# Design review: a nanobody against an Actinomycetes Dps protein

The target was a DNA-binding ferritin-like protein (Dps family) from Actinomycetes.

Target sequence, possibly a single domain: MAISISDITTKLIGDKKRWRAYKARTASLPTSHRTAVDGIERYLMYTGPSDGDQLMRMLNDLADLFEQSAADATSVRTIVGDDPIAFAEDFKANYGLGSWLSKEQQRLVDAIDEADREQGN

Starting nanobody, numbered sequentially rather than by an antibody scheme: EVQLVESGGGLVQPGGSLRLSCAASGFTFGITAMSWVRQAPGKGLEWVATIYFLRGETDYVDSVKGRFTISRDNAKKSLYLQMNSLRAEDTAVYYCAKGPGAVGDSGSRGQGTLVTVSS

Predicted structure:
Amino acid sequence: MAISISDITTKLIGDKKRWRAYKARTASLPTSHRTAVDGIERYLMYTGPSDGDQLMRMLNDLADLFEQSAADATSVRTIVGDDPIAFAEDFKANYGLGSWLSKEQQRLVDAIDEADREQGN
Amino acid sequence: EVQLVESGGGLVQPGGSLRLSCAASGFTFGITAMSWVRQAPGKGLEWVATIYFLRGETDYVDSVKGRFTISRDNAKKSLYLQMNSLRAEDTAVYYCAKGPGAVGDSGSRGQGTLVTVSS
């Protein structure tokens, strides 16, 4: 049985208020832009970050990008180009574990510094 | 393939200014967060600044706030670092890097440009 978008939203986001606000934004796009966002959103939901805050940040940035494009009358092909997978991967790469890894690295450094102080150093 | 080419480094006295440039290709620059990182002689990489692709959002390491300004020109696929009030501690090789702010991802940065701040 394939995992659904509803399962992903429940598991990762929890608070459906953010999700519903995002869906209201994308539903208000012109048809061509909404079709593109729906396709990109699906790709990102299945392949993107497992952190719900990062996922919602990414999706709201996607909505910002396509809302601006619609306001500017910029075509979907102009935004996405000829390789939508490369576009989605480049977009997704802005969101990830970088800050989490740096935070965990700093916690380790702090823990060892504290242990060293406890030994009189 | 991703290519990042830094330029604009040189020798400058304390209190002076330099403007670094980075030419980018091989990825979708206009939707990619971009960073400057630097490596002082004999030291590890230090993150300097990041510019995001939406809303003009930027972030800086504390030691350069108020002195350095990151900017971008998406039409030219170019990233910039305006460095003012330079100090000896700013001496380093400066690298342009694809992506937001984390030090340690060496797979997506250029060859660097040397900045020497010396009397």

All structures and effects on binding described here were computed predictions, not measurements.

## CDR1 and CDR2 against the target helices

The first candidate combined F27->R, L54->Y and R55->H. Binder F27 had grazed target D90, while binder L54 had rested on target D61 and binder R55 had formed salt bridges with target D61 and D64. The changes were expected to weaken the complex greatly. No reliable pose emerged; losing a positive charge beside two aspartates was one plausible cause.

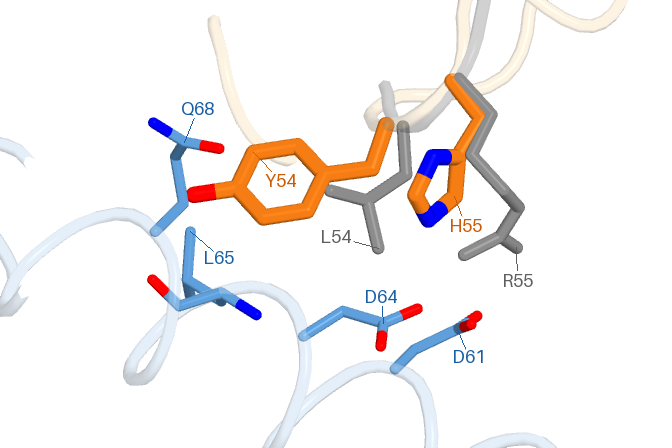
R55->H and L54->Y overlaid on the earlier pose, with old side chains gray, new ones orange, and target D61, D64, L65 and Q68 blue. The close-ups each come from a single predicted structure, whose polar contacts are dashed; the text goes by what most predictions agree on, which may be fewer bonds.

I31->M changed a CDR1 residue that had nestled against target L65, F87, D90 and F91, with a backbone hydrogen bond to target N94. In predicted binding, it was a large step backward from the starting design. The binder could not be placed with confidence, suggesting that this hydrophobic patch suited a compact, branched side chain better than a long, flexible one.

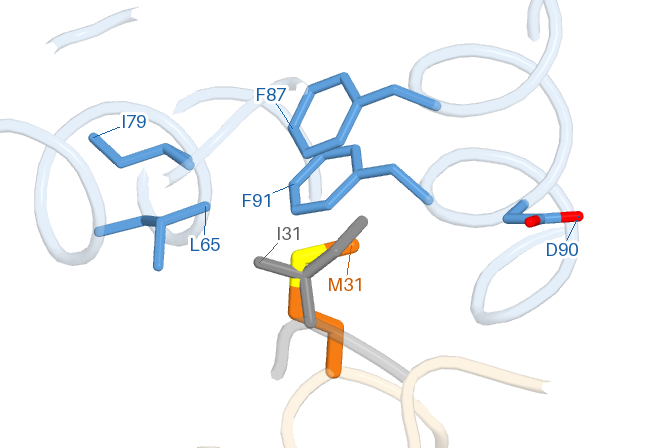
I31->M with target L65, I79, F87, D90 and F91.

F27->Y and L54->Y replaced the residues that had brushed target D90 and leaned on target D61, respectively. The pair seemed to hurt modelled binding badly. No dependable pose was found even with binder R55 intact, though neither tyrosine could be blamed separately.

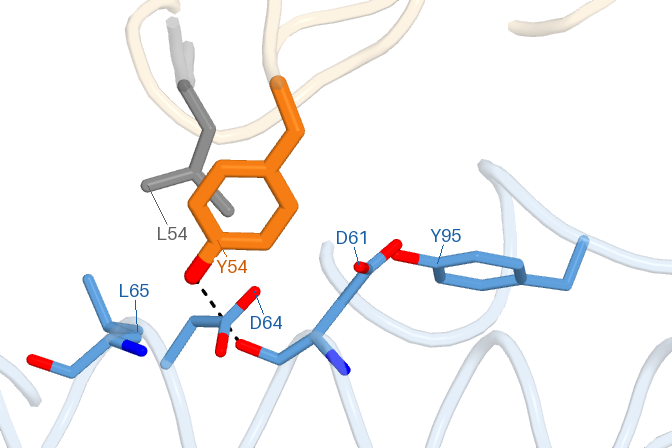
L54->Y with target D61, D64, L65 and Y95.

The next candidate joined T28->N, I31->V and G107->R. Binder T28 had hydrogen-bonded to target D90, binder I31 had occupied the hydrophobic patch, and binder G107 had lacked a steady partner. The predicted effect was stronger binding, and this became the current lead.

Binder N28 kept the bonds to target D90, binder V31 still met target F87, F91 and N94, and binder R107 made no lasting contact. New backbone hydrogen bonds linked binder G44 to target D113, and binder L45 and W47 to target Q106. The nanobody may have settled differently, but no single change could take the credit.

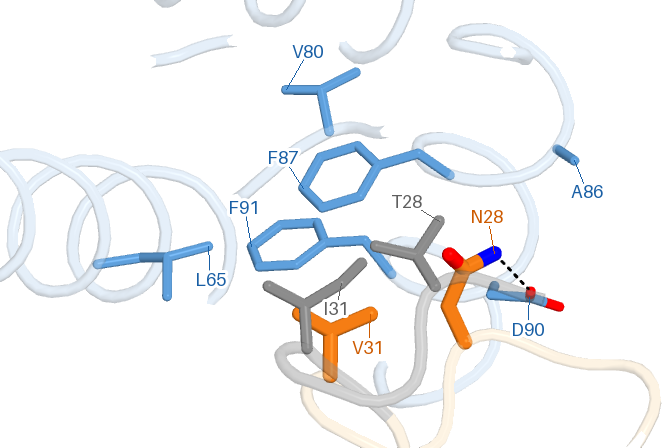
I31->V and T28->N with target L65, F87, D90 and F91.

## CDR3 and the hydrophobic patch

S106->R changed a CDR3 residue with no regular target contact. It was predicted to be roughly binding-neutral and was not kept. The arginine found no partner either, which probably explained the indifference.

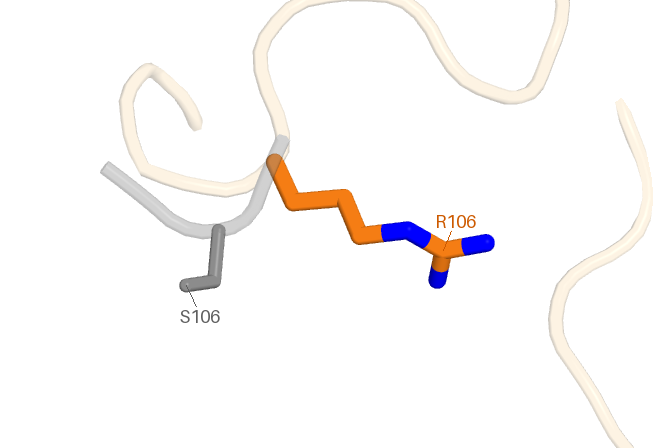
S106->R, with no target residue near enough to draw.

V31->Y replaced the valine lying against target F87 and F91. It was expected to weaken the complex severely. The tyrosine reached target L65, I79 and F87 and kept the backbone bond to N94, but left F91. Binder N28 lost packing and a hydrogen bond with target D90, and binder Y52 lost its bond to target Y95. The large ring apparently pushed other contacts out of register.

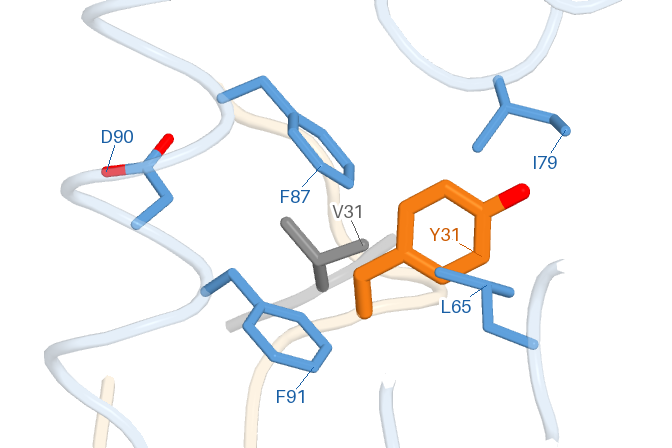
V31->Y with target L65, I79, F87, D90 and F91.

## Around target Y95 and D90

F27->N, Y52->M and G104->Y came together. Binder Y52 had packed against and hydrogen-bonded to target Y95, while binder F27 and G104 had only skimmed target D90 and Q105, respectively. In modelled binding, this was a step backward from the current lead.

Binder Y104 gained contacts with target Q105, Q106 and V109, but binder N27 stayed marginal and M52 merely brushed target R57, N94 and Y95. Binder N28 lost its backbone bond to target D90, and binder V31 its contact with target F91. The added CDR3 contacts seemingly could not offset these losses.

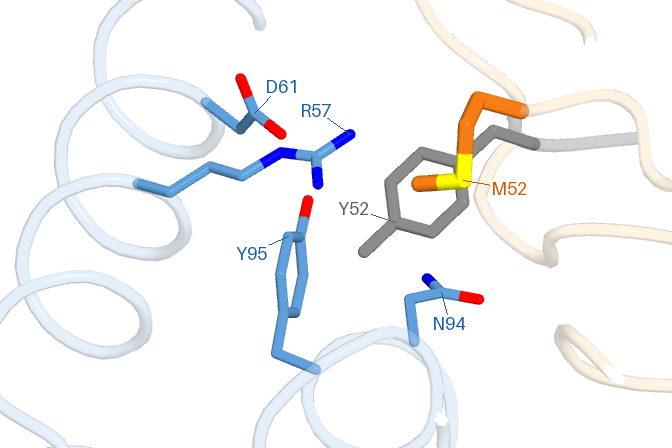
Y52->M with target R57, D61, N94 and Y95.

Y52->V, made alone, replaced the same partner of target Y95. It appeared to hurt predicted binding greatly. No trustworthy pose remained, consistent with a need for tyrosine's ring or hydroxyl, both absent from valine and methionine.

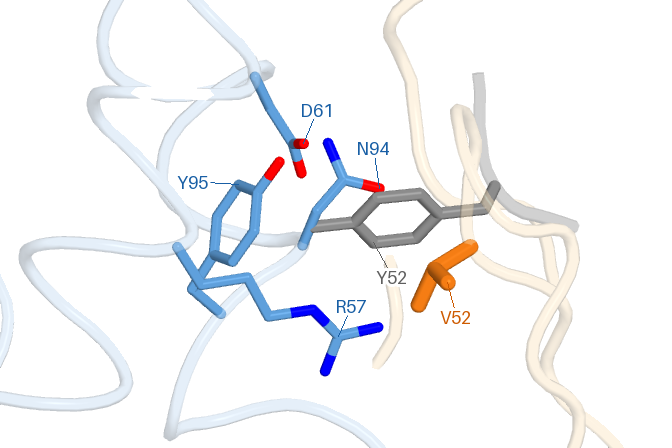
Y52->V with target R57, D61, N94 and Y95.

Another candidate carried F27->N, N28->E and E57->Q. Binder F27 had grazed target D90, binder N28 had hydrogen-bonded to it, and binder E57 had lightly touched target R57. The computed effect was much weaker binding. The model settled on no clear pose. A glutamate beside target D90 could have been repelled, although that change was not isolated.

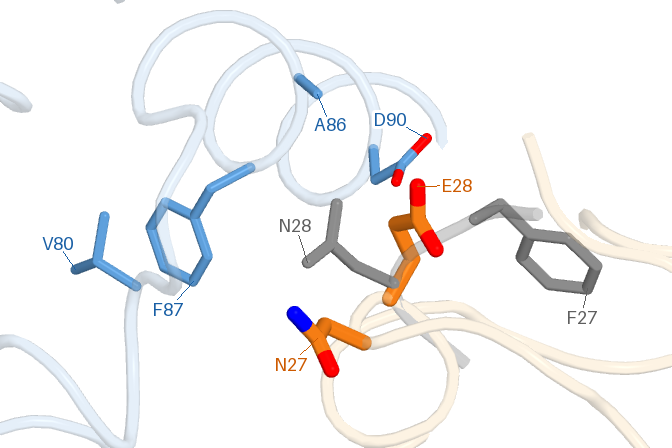
N28->E and F27->N with target V80, A86, F87 and D90.

N28->K and Y52->V altered the hydrogen-bonding partners of target D90 and Y95, respectively. Together they were a large predicted loss for binding. The placement was again uncertain, and since Y52->V had done similar damage alone, little could be learned about the lysine.

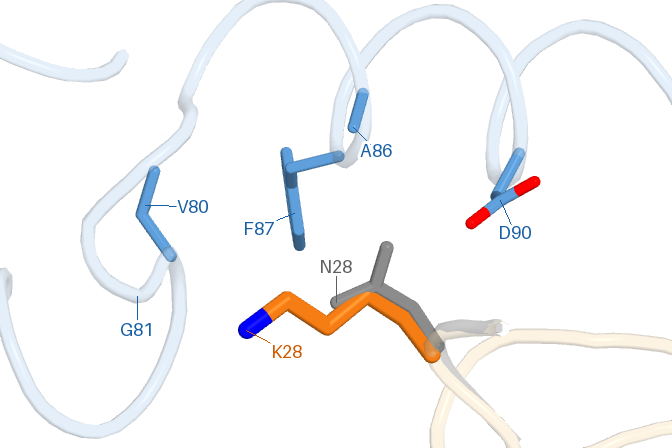
N28->K overlaid on the earlier pose, with target V80, G81, A86, F87 and D90.

## CDR2 at target D61, D64 and F91

R55->H was paired with G104->Y. Binder R55 had bridged target D61 and D64, and binder G104 had just reached target Q105. The pair was expected to weaken the complex. Binder H55 offered a hydrogen bond to target D64 in place of the salt bridges, while binder Y104 lay against target Q105 and V109. A mostly neutral histidine probably suited the acidic patch less well, though the tyrosine could also have contributed.

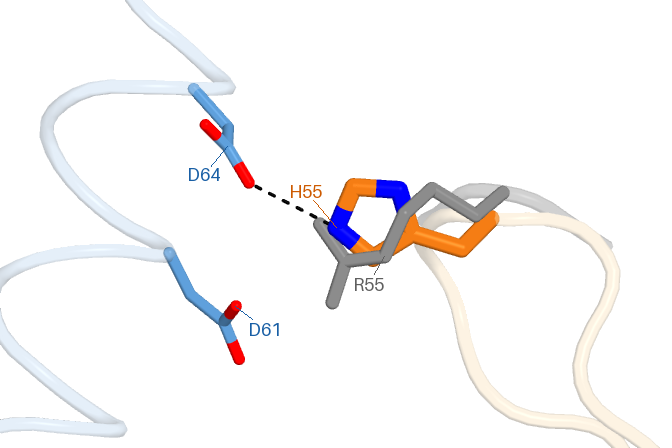
R55->H with target D61 and D64.

A33->V, F53->V and L54->Y followed. Binder A33 had made a backbone hydrogen bond to target N94, binder F53 had covered target F91 and N94, and binder L54 had rested on target D61. In predicted binding, the set fell far behind the current lead. With no credible pose to inspect, lost aromatic packing and crowding by the larger residues both remained possible causes.

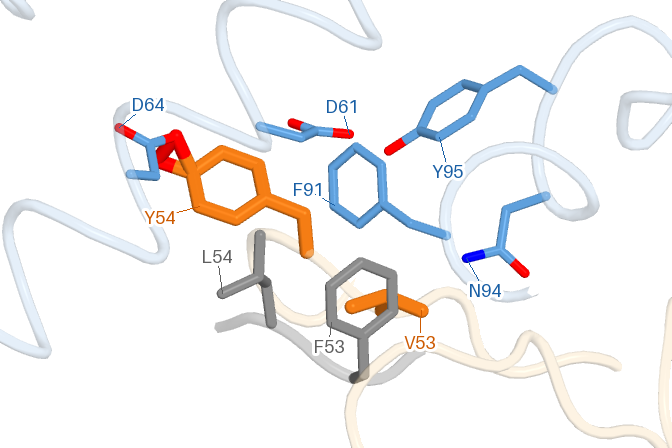
L54->Y and F53->V with target D61, D64, F91, N94 and Y95.

## The rim near target I79 and the aromatic surface

G30->H added a side chain at a CDR1 position that had made no consistent target contact. It seemed to help modelled binding and was carried into the current lead. The histidine hydrogen-bonded to the backbone of target I79, plausibly adding an anchor beside the hydrophobic patch.

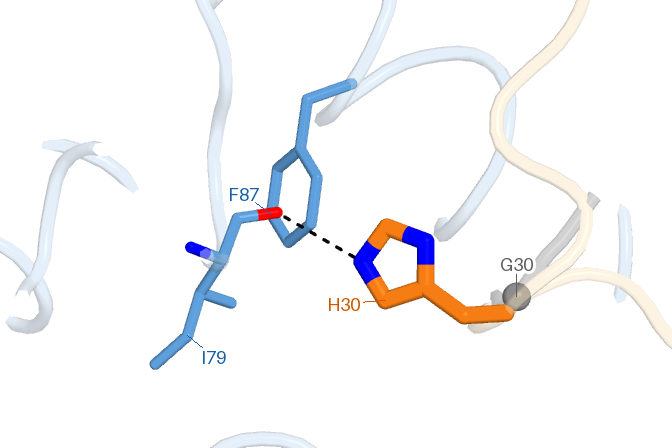
G30->H with target I79 and F87.

F53->H and L54->D changed the ring lying on target F91, N94 and Y95 and the leucine on target D61. Their predicted effect was to weaken binding sharply. No reliable pose resulted. A more polar ring may have packed poorly, and the aspartate may have repelled target D61.

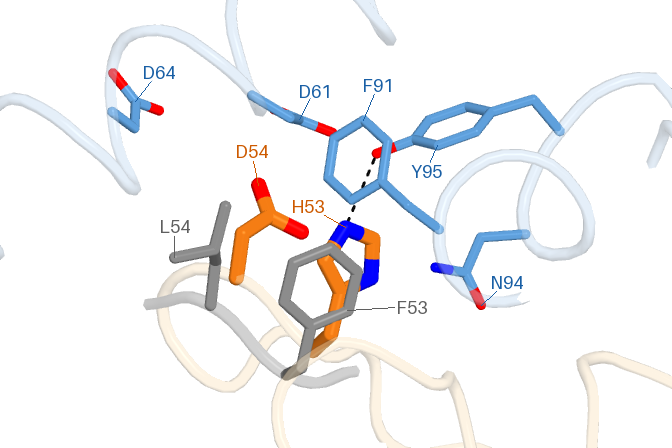
F53->H and L54->D with target D61, D64, F91, N94 and Y95.

H30->R replaced the histidine bonded to the backbone of target I79. It was a predicted loss for binding. The arginine gave up that bond and only grazed target L65, suggesting that the shape of the hydrogen-bond donor mattered here.

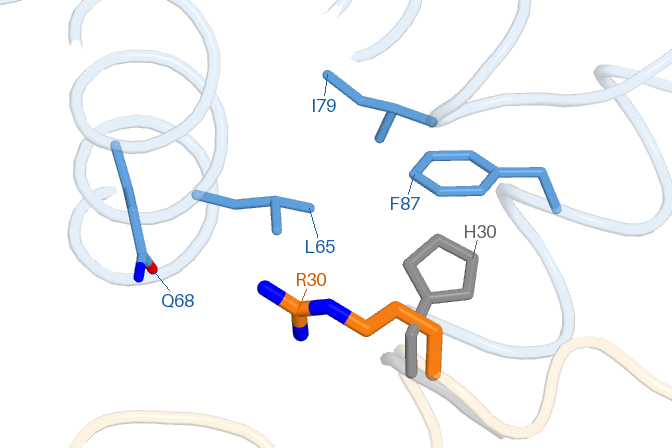
H30->R with target L65, Q68, I79 and F87.

N28->Y changed a residue that had touched target F87 and hydrogen-bonded to target D90. It was expected to leave the complex about as stable, and the current lead kept N28. The tyrosine bonded to the backbone of target V80 and D83 and spread over V80, G81, A86, F87 and D90. Its backbone bond to target D90 survived but the side-chain bond did not, so gains and losses may have cancelled.

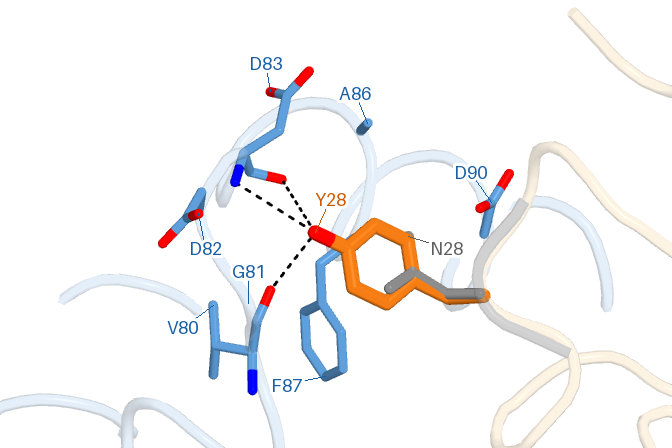
N28->Y with target V80, G81, D83, A86, F87 and D90.

F53->R exchanged only the ring that sat on target F91, N94 and Y95. In computed binding, it was a major step backward from the current lead. The binder had no convincing placement, probably because this aromatic surface favored a nonpolar ring over a flexible, charged chain.

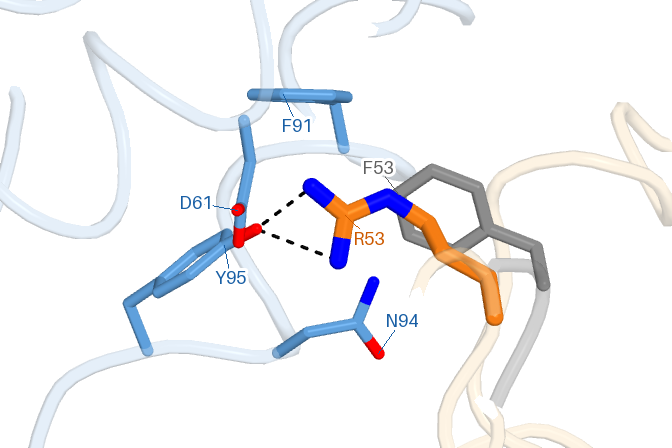
F53->R with target D61, F91, N94 and Y95.

## CDR1 and CDR3 beside target D90 and N94

T32->S came with G101->P. Binder T32 had skimmed target D90 and N94, and binder G101 had brushed target S102. The pair seemed to help predicted binding, and both entered the current lead.

Binder S32 kept the same faint contacts, and binder P101 had no steady partner. A like-charge approach between binder K43 and target R117 disappeared, but so did the backbone bond from binder W47 to target Q106. The contacts did not clearly explain the gain, though proline may have stiffened CDR3.

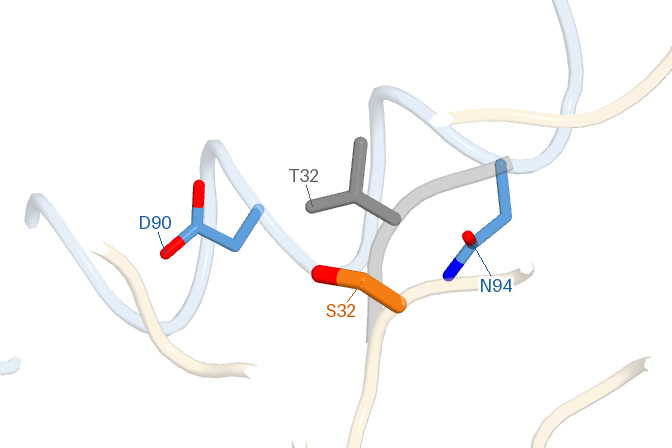
T32->S with target D90 and N94.

S32->H and K98->Y replaced the serine grazing target D90 and N94 and the lysine salt-bridged to target D90. They were a large predicted loss for binding. Binder H32 hydrogen-bonded to target D90, but binder Y98 found no stable contact. Binder V31 traded target L65 for D90, binder L54 picked up target L65, and binder N28 and P100 lost their packing on target F87 and N94, respectively. The new hydrogen bond probably could not make up for the salt bridge and the disturbed packing.

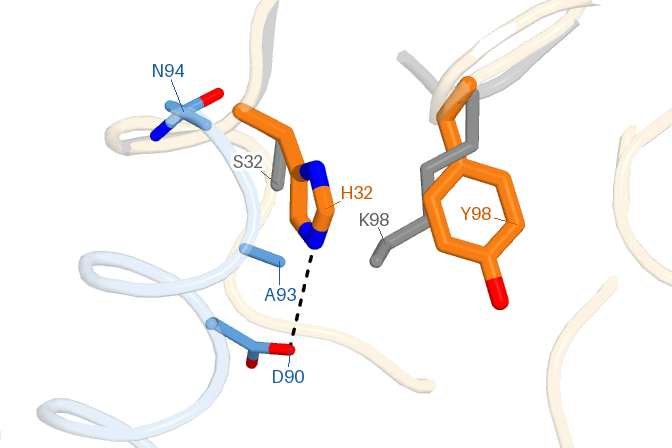
S32->H and K98->Y, with the earlier binder overlaid on the new pose beside target D90, A93 and N94.

## The interface as a whole

The best design carried T28->N, G30->H, I31->V, T32->S, G101->P and G107->R. It was predicted to bind far better than the starting nanobody, with a confidently modelled interface.

Its sequence: EVQLVESGGGLVQPGGSLRLSCAASGFNFHVSAMSWVRQAPGKGLEWVATIYFLRGETDYVDSVKGRFTISRDNAKKSLYLQMNSLRAEDTAVYYCAKGPPAVGDSRSRGQGTLVTVSS

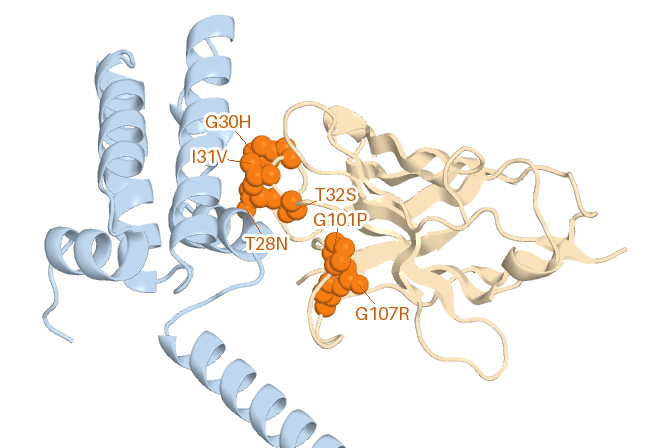
The whole final complex, with the target pale blue, the binder pale orange, and side chains that differ from the start as orange spheres.

The predictions favored a compact, branched residue at binder position 31 against target L65, F87 and F91, with backbone bonds from binder V31 and A33 to target N94. They also favored aromatic residues in CDR2: F53 on target F91 and N94, and Y52, whose replacement was costly even though its bond to target Y95 was not among the final design's main contacts.

Around that core, the preferred designs matched acid with base, placing binder R55 at target D61 and D64 and binder K98 at target D90. Histidine suited binder position 30, where it reached the backbone of target I79, and position 28 accepted asparagine or tyrosine. Binder L54, P100 and V103 completed the packing on target D61, N94 and Q106, respectively.

Single changes to the binder argued against methionine or tyrosine at 31, valine at 52, and arginine at 30 or 53. Charging position 28, replacing F27 or L54, and removing R55 or K98 were disfavored only in combination with other changes. Extra contacts from bulky residues brought no predicted benefit when the existing bonds to the target's aspartates were lost.